Shaping a nanobody against a putative acetyltransferase

A valine projects from a helix of the target, a putative acetyltransferase from Boseongicola, and a nanobody of 126 residues gathers hydrophobic side chains around it. All structures and binding effects described here are model predictions, and experiments might show something different.

Target sequence: MNDVSIRAAESKDADAIRAVINAAYAVWSVTLPDLPNVASGVAEDIAAGRVWIATEREVTIGCLIGSVVLGRWHLANIAVAPDHGRRGVGQALMAFAVAQATMSGVDEMALATHRKMRGVIAFYKRLGWEVSGEDGNKVMMRRGIER

Starting nanobody: EVQLVESGGGLVQAGDSLRLSCTASGRLSDNYLIAWFRQAPGKEREFVSVIKWSTGRTDYADSVRGRFSISADSAKNTVYLQMNSLKPEDTAVYYCAVFDEDDMYGPFNGGGNAHWGQGTQVTVSS

Computed backbone of the complex, before any changes:
């Protein structure tokens, strides 16, 4: 049985969160050579209350980073441990993000991703996200919040 | 369907070298990334190294850069991990994985289409 739960991250979770993010992004390095440090700022984000983790039997297997920015709920990062893929963890984290955005009172969510992550973009489109702009390799996406 | 078999693990002393092999039984597509991950008891599985099958481009985790080297032999359908200057901290089960870069869901579904080997134990004594 999948006993996945989602909770707010605490300072003690920082290393596990960095490990999940780094593992999830690591294989992209040979395709995306200018990939930024995707795990930077985790401690600051935890302290600010912007981070949630998915756990299974107290093991961190996923994370979500997001907050309201300029009147939209910005999804800054969503990552799942590579050995826990295709188990619905990413879908659960996204549903949780939509719930957080709904509770925050904004009308729209936003994210940015890399244009070469075509599977990710296709997945977001299936979940109701639309491309709203591009800047170099950065693809911006928006999603309305239904009330 | 690709099946992966790791071999070459064992017990060695700090400072020793060891070479791991990952042999695929199926076709390796131009879109495949072949990676080594490792997992110590009670810790998350962590990235070690990756090679892009079609181009031979490589990358490494900082903890192994300069000590480990990944390579491919396309004639043998095999990827190698040469591990030099081994440390007790390198003790782990080492896993080979194949990722299809066109089918990856990026970080949120990391490795969703990965095919994993069963792992090979490396133990480095002090």
């Amino acid at each position: 049985m999948n006993d996945v739960s989602i909770r707010a991250a605490e300072s003690k979770d920082a290393d596990a969160i960095r490990a999940v993010i780094n593992a999830a992004y690591a294989v992209w390095s040979v395709t995306l050579p200018d990939l930024p440090n995707v795990a930077s700022g985790v401690a600051e984000d935890i302290a600010a209350g912007r981070v949630w983790i998915a756990t299974e039997r107290e093991v961190t297997i996923g994370c979500l980073i997001g907050s309201v920015v300029l009147g939209r709920w910005h999804l800054a990062n969503i990552a799942v441990a590579p050995d826990h893929g295709r188990r619905g963890v990413g879908q659960a984290l996204m549903a949780f993000a939509v719930a957080q955005a709904t509770m925050s009172g904004v009308d729209e969510m936003a994210l940015a991703t890399h244009r070469k992550m075509r599977g990710v973009i296709a997945f977001y489109k299936r979940l109701g996200w639309e491309v709203s702009g591009e800047d170099g390799n950065k693809v911006m996406m928006r999603r309305g919040i239904e009330r | 369907e690709v099946q992966l078999v790791e071999s070459g693990g064992g017990l060695v002393q700090a400072g020793d070298s060891l070479r791991l092999s990952c042999t695929a039984s199926g076709r390796l597509s131009d879109n495949y990334l072949i990676a080594w991950f490792r997992q110590a008891p009670g810790k998350e599985r962590e990235f070690v190294s990756v090679i892009k099958w079609s181009t031979g481009r490589t990358d490494y985790a900082d903890s192994v850069r300069g000590r480990f080297s990944i390579s491919a032999d396309s004639a043998k359908n095999t990827v190698y991990l040469q591990m030099n200057s081994l440390k007790p901290e390198d003790t782990a089960v080492y896993y080979c994985a194949v990722f299809d870069e066109d089918d990856m869901y990026g970080p949120f579904n990391g490795g969703g289409n990965a095919h994993w080997g069963q792992g090979t134990q490396v133990t480095v004594s002090s």

Numbering runs sequentially along each chain, without an antibody scheme. The valine is target V27, and the nanobody's framework and its loops CDR1 and CDR2 cover it and nearby V30. The long CDR3 loop reaches on toward target V80, R86 and F123. Each round mutates the running best nanobody, and its mutations are carried forward only if the prediction improves.

Round 1 makes L33->P in CDR1 and V50->S in CDR2, where both original residues rest against target V27 and V30. The variant shows a large loss of predicted affinity. It has no reliable pose, so the reason is inferred: serine removes hydrophobic surface, and proline may distort the backbone.

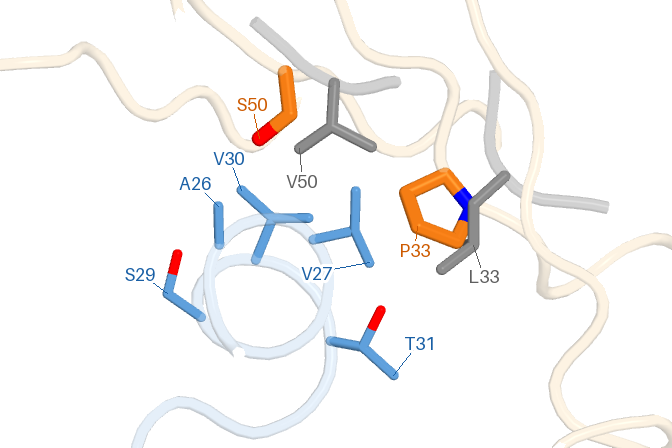
L33->P and V50->S near target V27 and V30, with old side chains gray, new ones orange and target residues blue. Only one of the repeated predictions is pictured each time, with dashes for its possible hydrogen bonds; the text counts only contacts that most of the models share.

Round 2 combines K52->R, T55->D and Y105->S. In CDR2, K52 lies against target V30 and T55 has no lasting contact; in CDR3, Y105 meets target G119 and F123 and hydrogen-bonds to R126. Computationally, this binder performs comparably to the running best. R52 adds a hydrogen bond to the target's V30 backbone, S105 only grazes the surface, and binder M104 leaves target V27. Gains and losses may cancel.

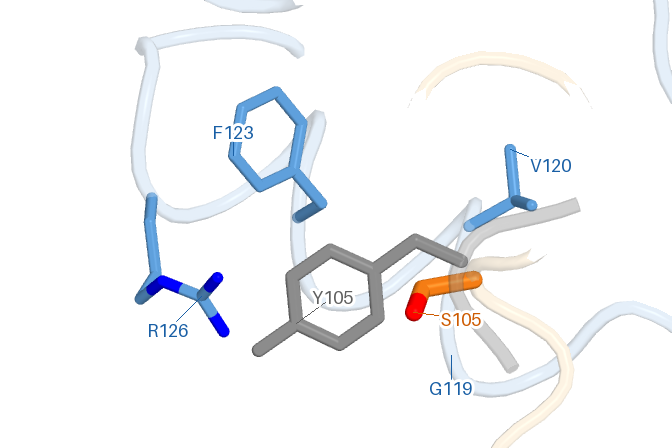
Y105->S beside target G119, V120, F123 and R126.

Round 3 tries L33->I, Y105->V and P107->S. L33 covers the target's V27 and V30, Y105 its G119 and F123, and P107 in CDR3 its Y25, A79 and M117, with a backbone hydrogen bond to V80. These mutations are expected to leave affinity intact. I33 keeps only target V30, V105 retains the tyrosine's packing partners, and S107 meets target A24 while preserving the backbone bond, which apparently needs no proline.

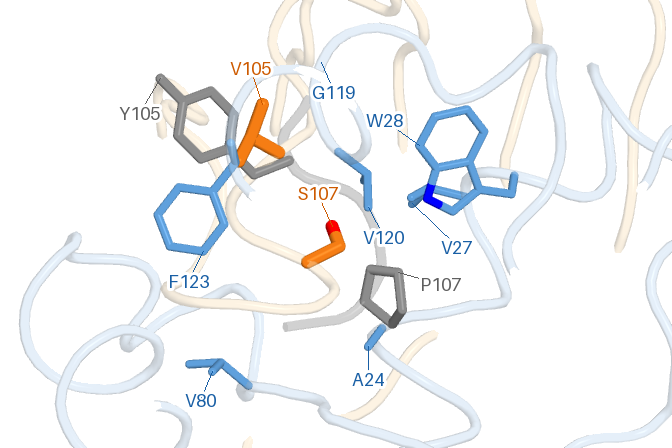
P107->S and Y105->V with target A24, V80, G119 and F123.

Round 4 puts charges into CDR3 with G106->R, P107->D and N113->D. G106 brushes target W28 and V120, P107 bonds to target V80, and N113 hydrogen-bonds to target R86. The thing to know is that the predicted interaction stays about as strong. The pose shifts, and D107 and D113 form salt bridges with target R126 and R86 respectively, perhaps repaying the proline's lost contacts.

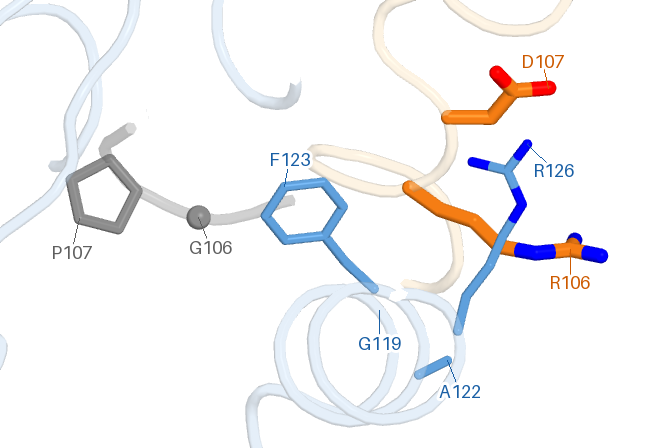
P107->D and G106->R near target F123 and R126, with the old binder laid onto the new pose.

Round 5 pairs R57->Y in CDR2 with G111->L in CDR3. R57 leans on target V30, and G111 skims target P82. The result is a loss of predicted affinity. No dependable pose emerges, so contacts cannot show which mutation is responsible.

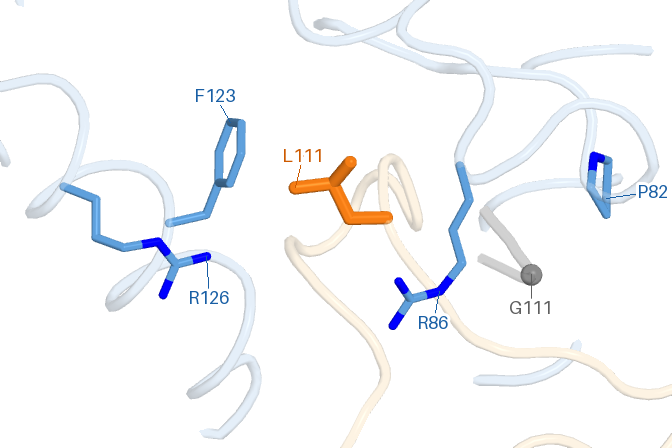
G111->L near target P82 and R86, with the variant laid onto the earlier pose.

Round 6 makes A35->Q and K52->Y. A35 in CDR1 just reaches target V27, while K52 contacts target V30. Computationally, this variant binds far less favorably than the running best. It cannot be placed with confidence; the bulkier side chains may crowd the face that receives the helix.

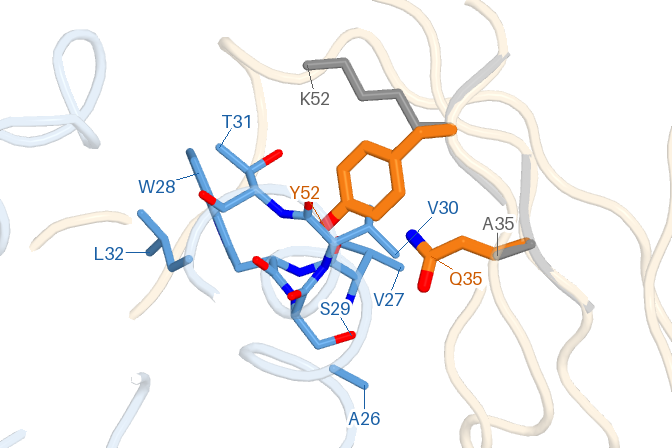
K52->Y and A35->Q near target V27 and V30, with the variant laid onto the earlier pose.

Round 7 introduces P107->R, N109->G and G112->Y. P107 sits against target Y25, A79 and M117, N109 lightly touches target V80, G85 and R86, and the G112 backbone bonds to that arginine. The mutations are expected to lower affinity. The new residues make only glancing contacts, the backbone bonds vanish, and binder F108 trades target G90 and F123 for Y25. A long, positive side chain probably suits the proline's nonpolar site poorly.

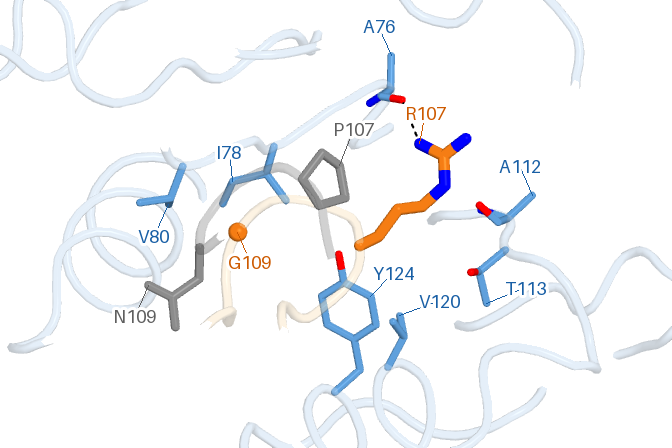
P107->R and N109->G near target I78, V80 and Y124, with the old binder laid onto the new pose.

Round 8 joins L33->F, at the leucine covering target V27 and V30, with G106->R, at the glycine near target W28. What matters is that the pair greatly weakens the predicted interaction. There is no trustworthy pose to inspect. G106->R is tolerated in round 4, so the phenylalanine or the particular combination may be at fault.

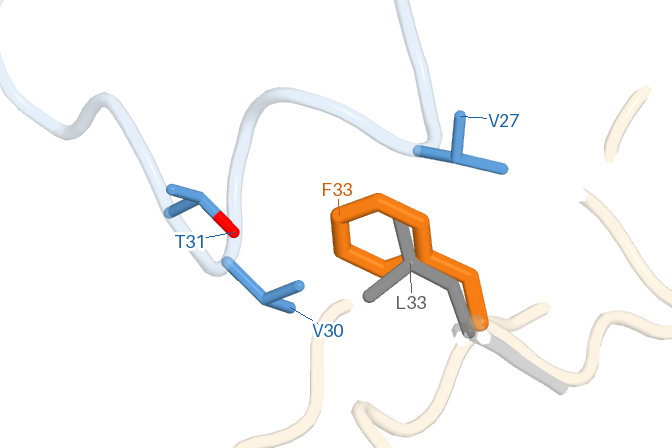
L33->F beside target V27, V30 and T31.

Round 9 makes Y105->S, N109->G and N113->Y. Y105 and N113 hydrogen-bond to target R126 and R86 respectively, and N109 grazes the region of target V80. Predicted affinity comes out level. Both hydrogen bonds go, S105 and G109 touch only lightly, and Y113 finds no stable partner. Such bonds may be worth little because water competes for them.

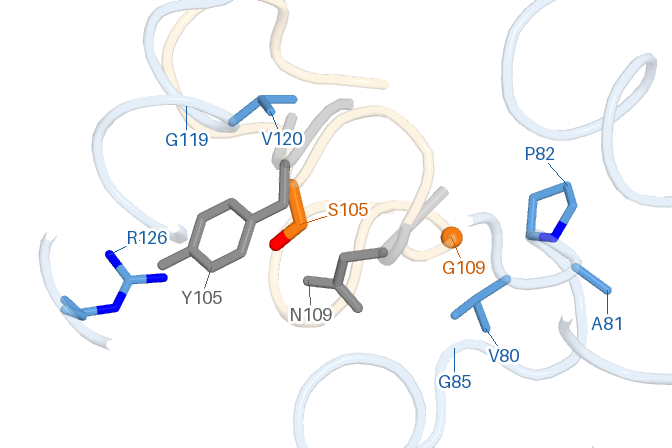
N109->G and Y105->S with target V80, G85, V120 and R126.

Round 10 tests D59->E and G110->S. D59 in CDR2 hydrogen-bonds to target S29, and G110 skims the target around P82. Computationally, the variant matches the running best. E59 lies along target S29 and V30 without the hydrogen bond, and S110 makes no lasting contact. The longer glutamate may compensate through packing.

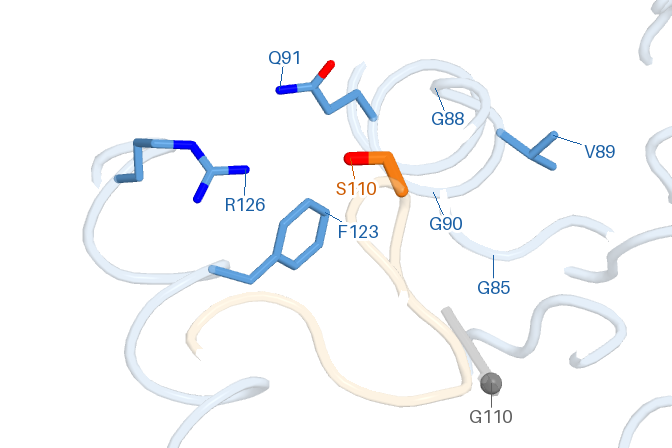
G110->S near target G85 and G90, with the old binder laid onto the new pose.

Round 11 enlarges two small residues with A35->Y and G110->L; the originals lie at the edge of contact with target V27 and P82 respectively. This is expected to lower affinity sharply. No convincing pose is found. Both rounds that enlarge A35 fare badly, suggesting limited room there, though neither isolates it.

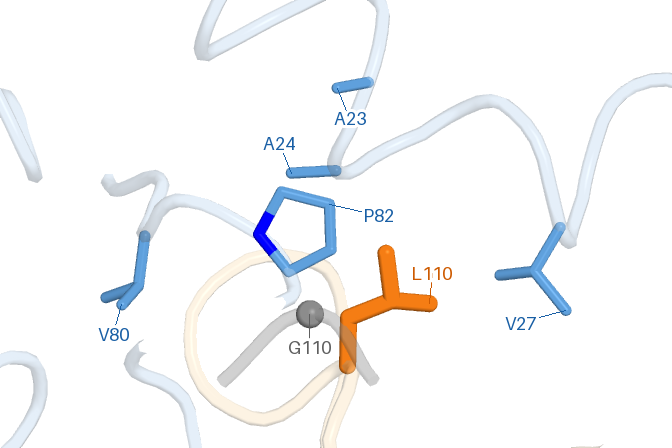
G110->L with target A23, A24, V27, V80 and P82.

Round 12 combines Y105->F with P107->K, replacing residues that hydrogen-bond to target R126 and V80. The point to take is that the modelled interaction weakens. F105 merely brushes target G119 and V120, and K107 holds no contact, although binder N109 gains target F123. Together with round 7, this suggests that positive charge is unwelcome at binder position 107.

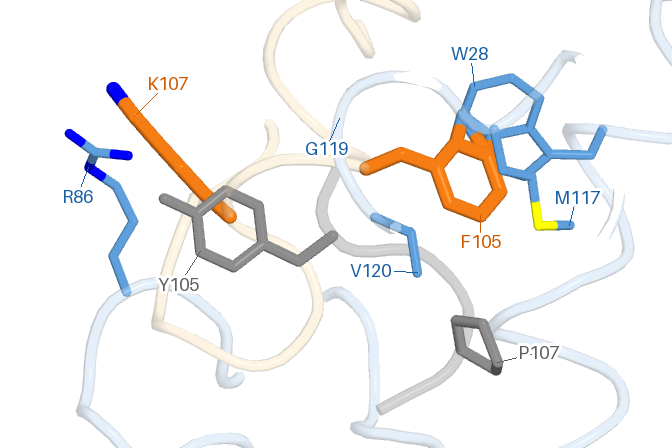
P107->K and Y105->F near target M117, G119 and V120, with the old binder laid onto the new pose.

Round 13 repeats D59->E, at the partner of target S29, and adds M104->I, at a CDR3 methionine lying on target V27 and W28. The variant shows parity in predicted affinity. E59 again spans target S29 and V30, while I104 moves to target G119 and R126. The loop seems able to exchange one patch for another.

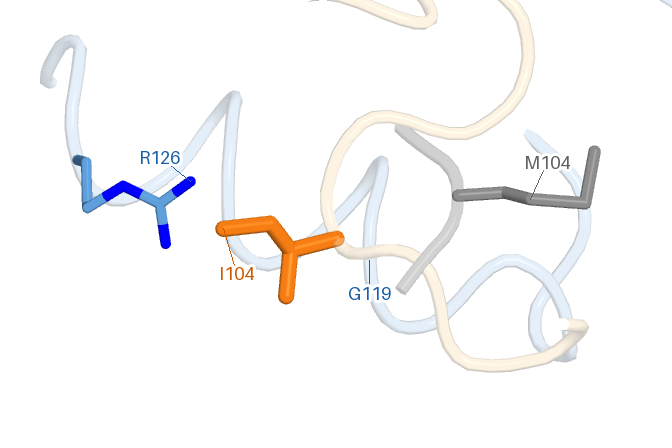
M104->I beside target G119 and R126, with the old binder laid onto the new pose.

Round 14 makes L33->F, Y105->D and G111->L. L33 covers target V27 and V30, Y105 bonds to target R126, and G111 skims target P82. Computationally, binding is comparable to that of the running best. F33 extends to target T31 and D105 forms a salt bridge with target R126, perhaps offsetting helix contacts lost by binder F37, F47 and R57. Neither L33->F nor G111->L is therefore always harmful, which casts suspicion on R57->Y in round 5.

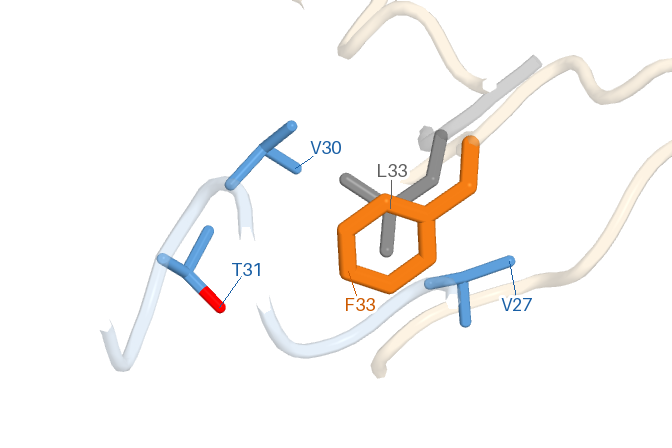
L33->F with target V27, V30 and T31.

Round 15 pairs Y105->M with G112->Y, at residues bonded to target R126 and R86 respectively. Affinity is expected to remain much the same. M105 only grazes target V120, Y112 has no persistent partner, and binder M104 leaves target V27. These arginine contacts again look dispensable.

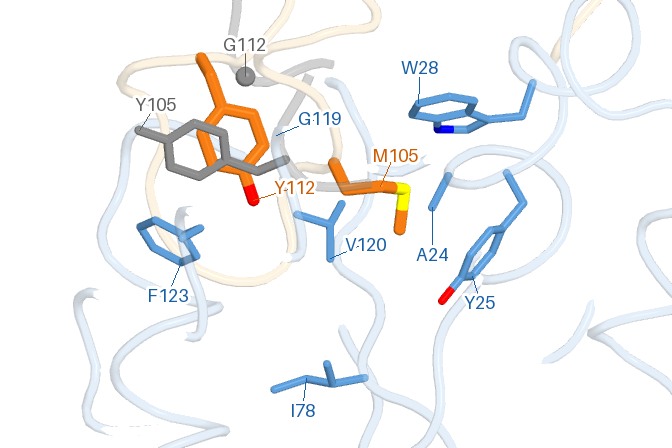
Y105->M and G112->Y with target G119, V120 and F123.

Round 16 brings together K52->F, D59->N and F99->L. The originals meet the target helix at V30, S29 and V27 respectively. The thing to know is that the predicted interaction becomes far weaker. Without a reliable pose the cause is uncertain, but an aromatic ring at binder position 52 also accompanies the large loss in round 6, whereas flexible, charged arginine is tolerated.

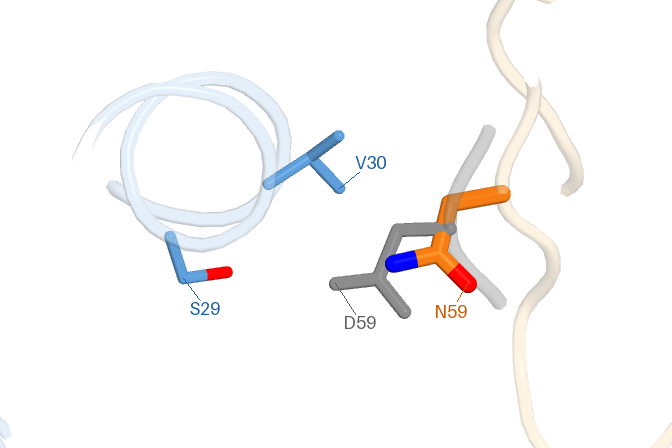
D59->N beside target S29 and V30.

Round 17 changes CDR3 with D100->V, E101->D and A114->V. D100 and A114 have no steady partner, while E101 touches and hydrogen-bonds to target T31. The variant gains predicted affinity and replaces the starting design as the running best. The shorter D101 keeps that bond and settles against target W28, as do binder L33 and F99. V100 grazes W28 too, and V114 grazes target P82. Binder D102 adds a backbone hydrogen bond to target R118, while M104 leaves target V27. Better burial of the tryptophan is a plausible cause, though no single mutation can be credited.

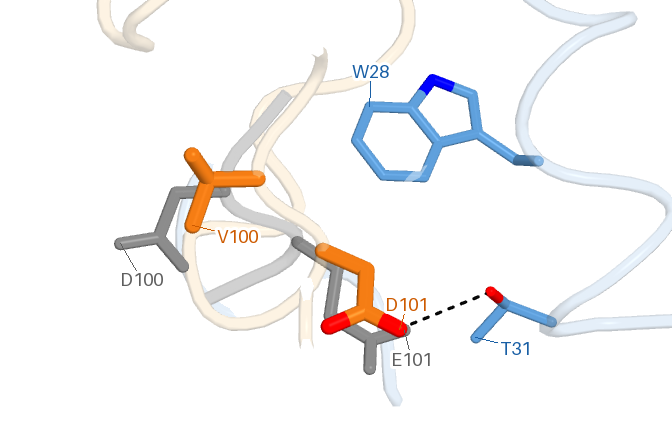
E101->D and D100->V beside target W28 and T31.

Round 18 adds Y105->G and P107->L to that design, in which Y105 rests on target G119, and P107 meets target Y25, A79 and V120 and bonds to V80. Computationally, the variant binds more favorably than the running best, and both mutations are kept. L107 lies against target A24 and P82 without the backbone bond, and G105 makes only light contact. Binder D101 slips off target W28, M104 leaves target T31, and D102 loses its backbone bond to target R118. Glycine's flexibility may help the loop seat leucine on a nonpolar patch, but the two effects are not separated.

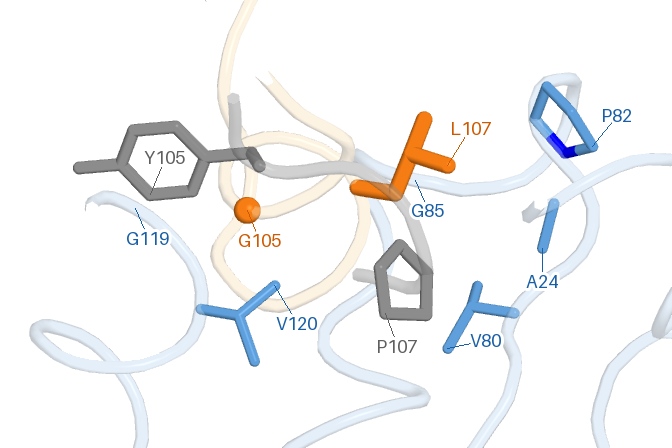
P107->L and Y105->G near target A24, P82 and G119, with the old binder laid onto the new pose.

The best design overall thus carries D100->V, E101->D, Y105->G, P107->L and A114->V, all in CDR3. It is predicted to bind far better than the start, with moderate confidence in the modelled interface.

Final nanobody: EVQLVESGGGLVQAGDSLRLSCTASGRLSDNYLIAWFRQAPGKEREFVSVIKWSTGRTDYADSVRGRFSISADSAKNTVYLQMNSLKPEDTAVYYCAVFVDDDMGGLFNGGGNVHWGQGTQVTVSS

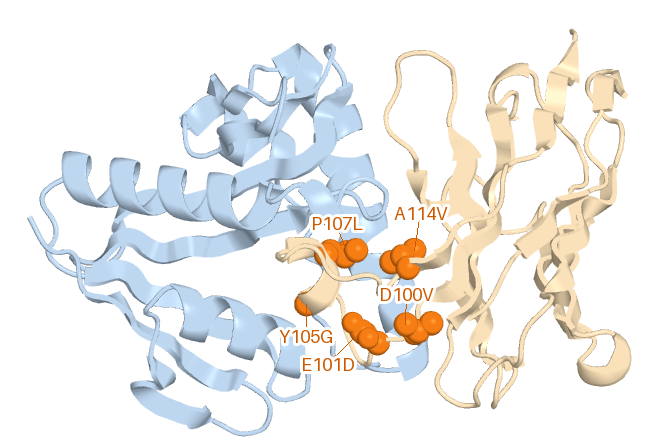
The whole final complex, with the target pale blue, the binder pale orange and side chains that differ from the start as orange spheres.

The predictions favor, above all, a hydrophobic cradle for target V27, W28 and V30, supplied by binder L33, F37, F47, V50 and F99. At its rim, the long side chains of binder K52 and R57 lie on target V30, and D59 hydrogen-bonds to target S29. Binder F37, F99 and W116 cover target P82, beside a salt bridge from binder R45 to target D83.

In CDR3 they favor further nonpolar packing: M104 on target Y25, W28 and M117, L107 on target A24 and P82, and F108 among target I78, V80, V120 and F123. Binder D103 adds hydrogen bonds to the target backbone at R118 and G119. Valines at binder positions 100 and 114 are favored together with aspartate at 101, while position 105 accepts many side chains. The choices to avoid, each inferred from combined mutations in the binder, are lysine or arginine at 107, larger residues at 35, aromatic rings at 52 and possibly 57, and proline at 33 together with serine at 50.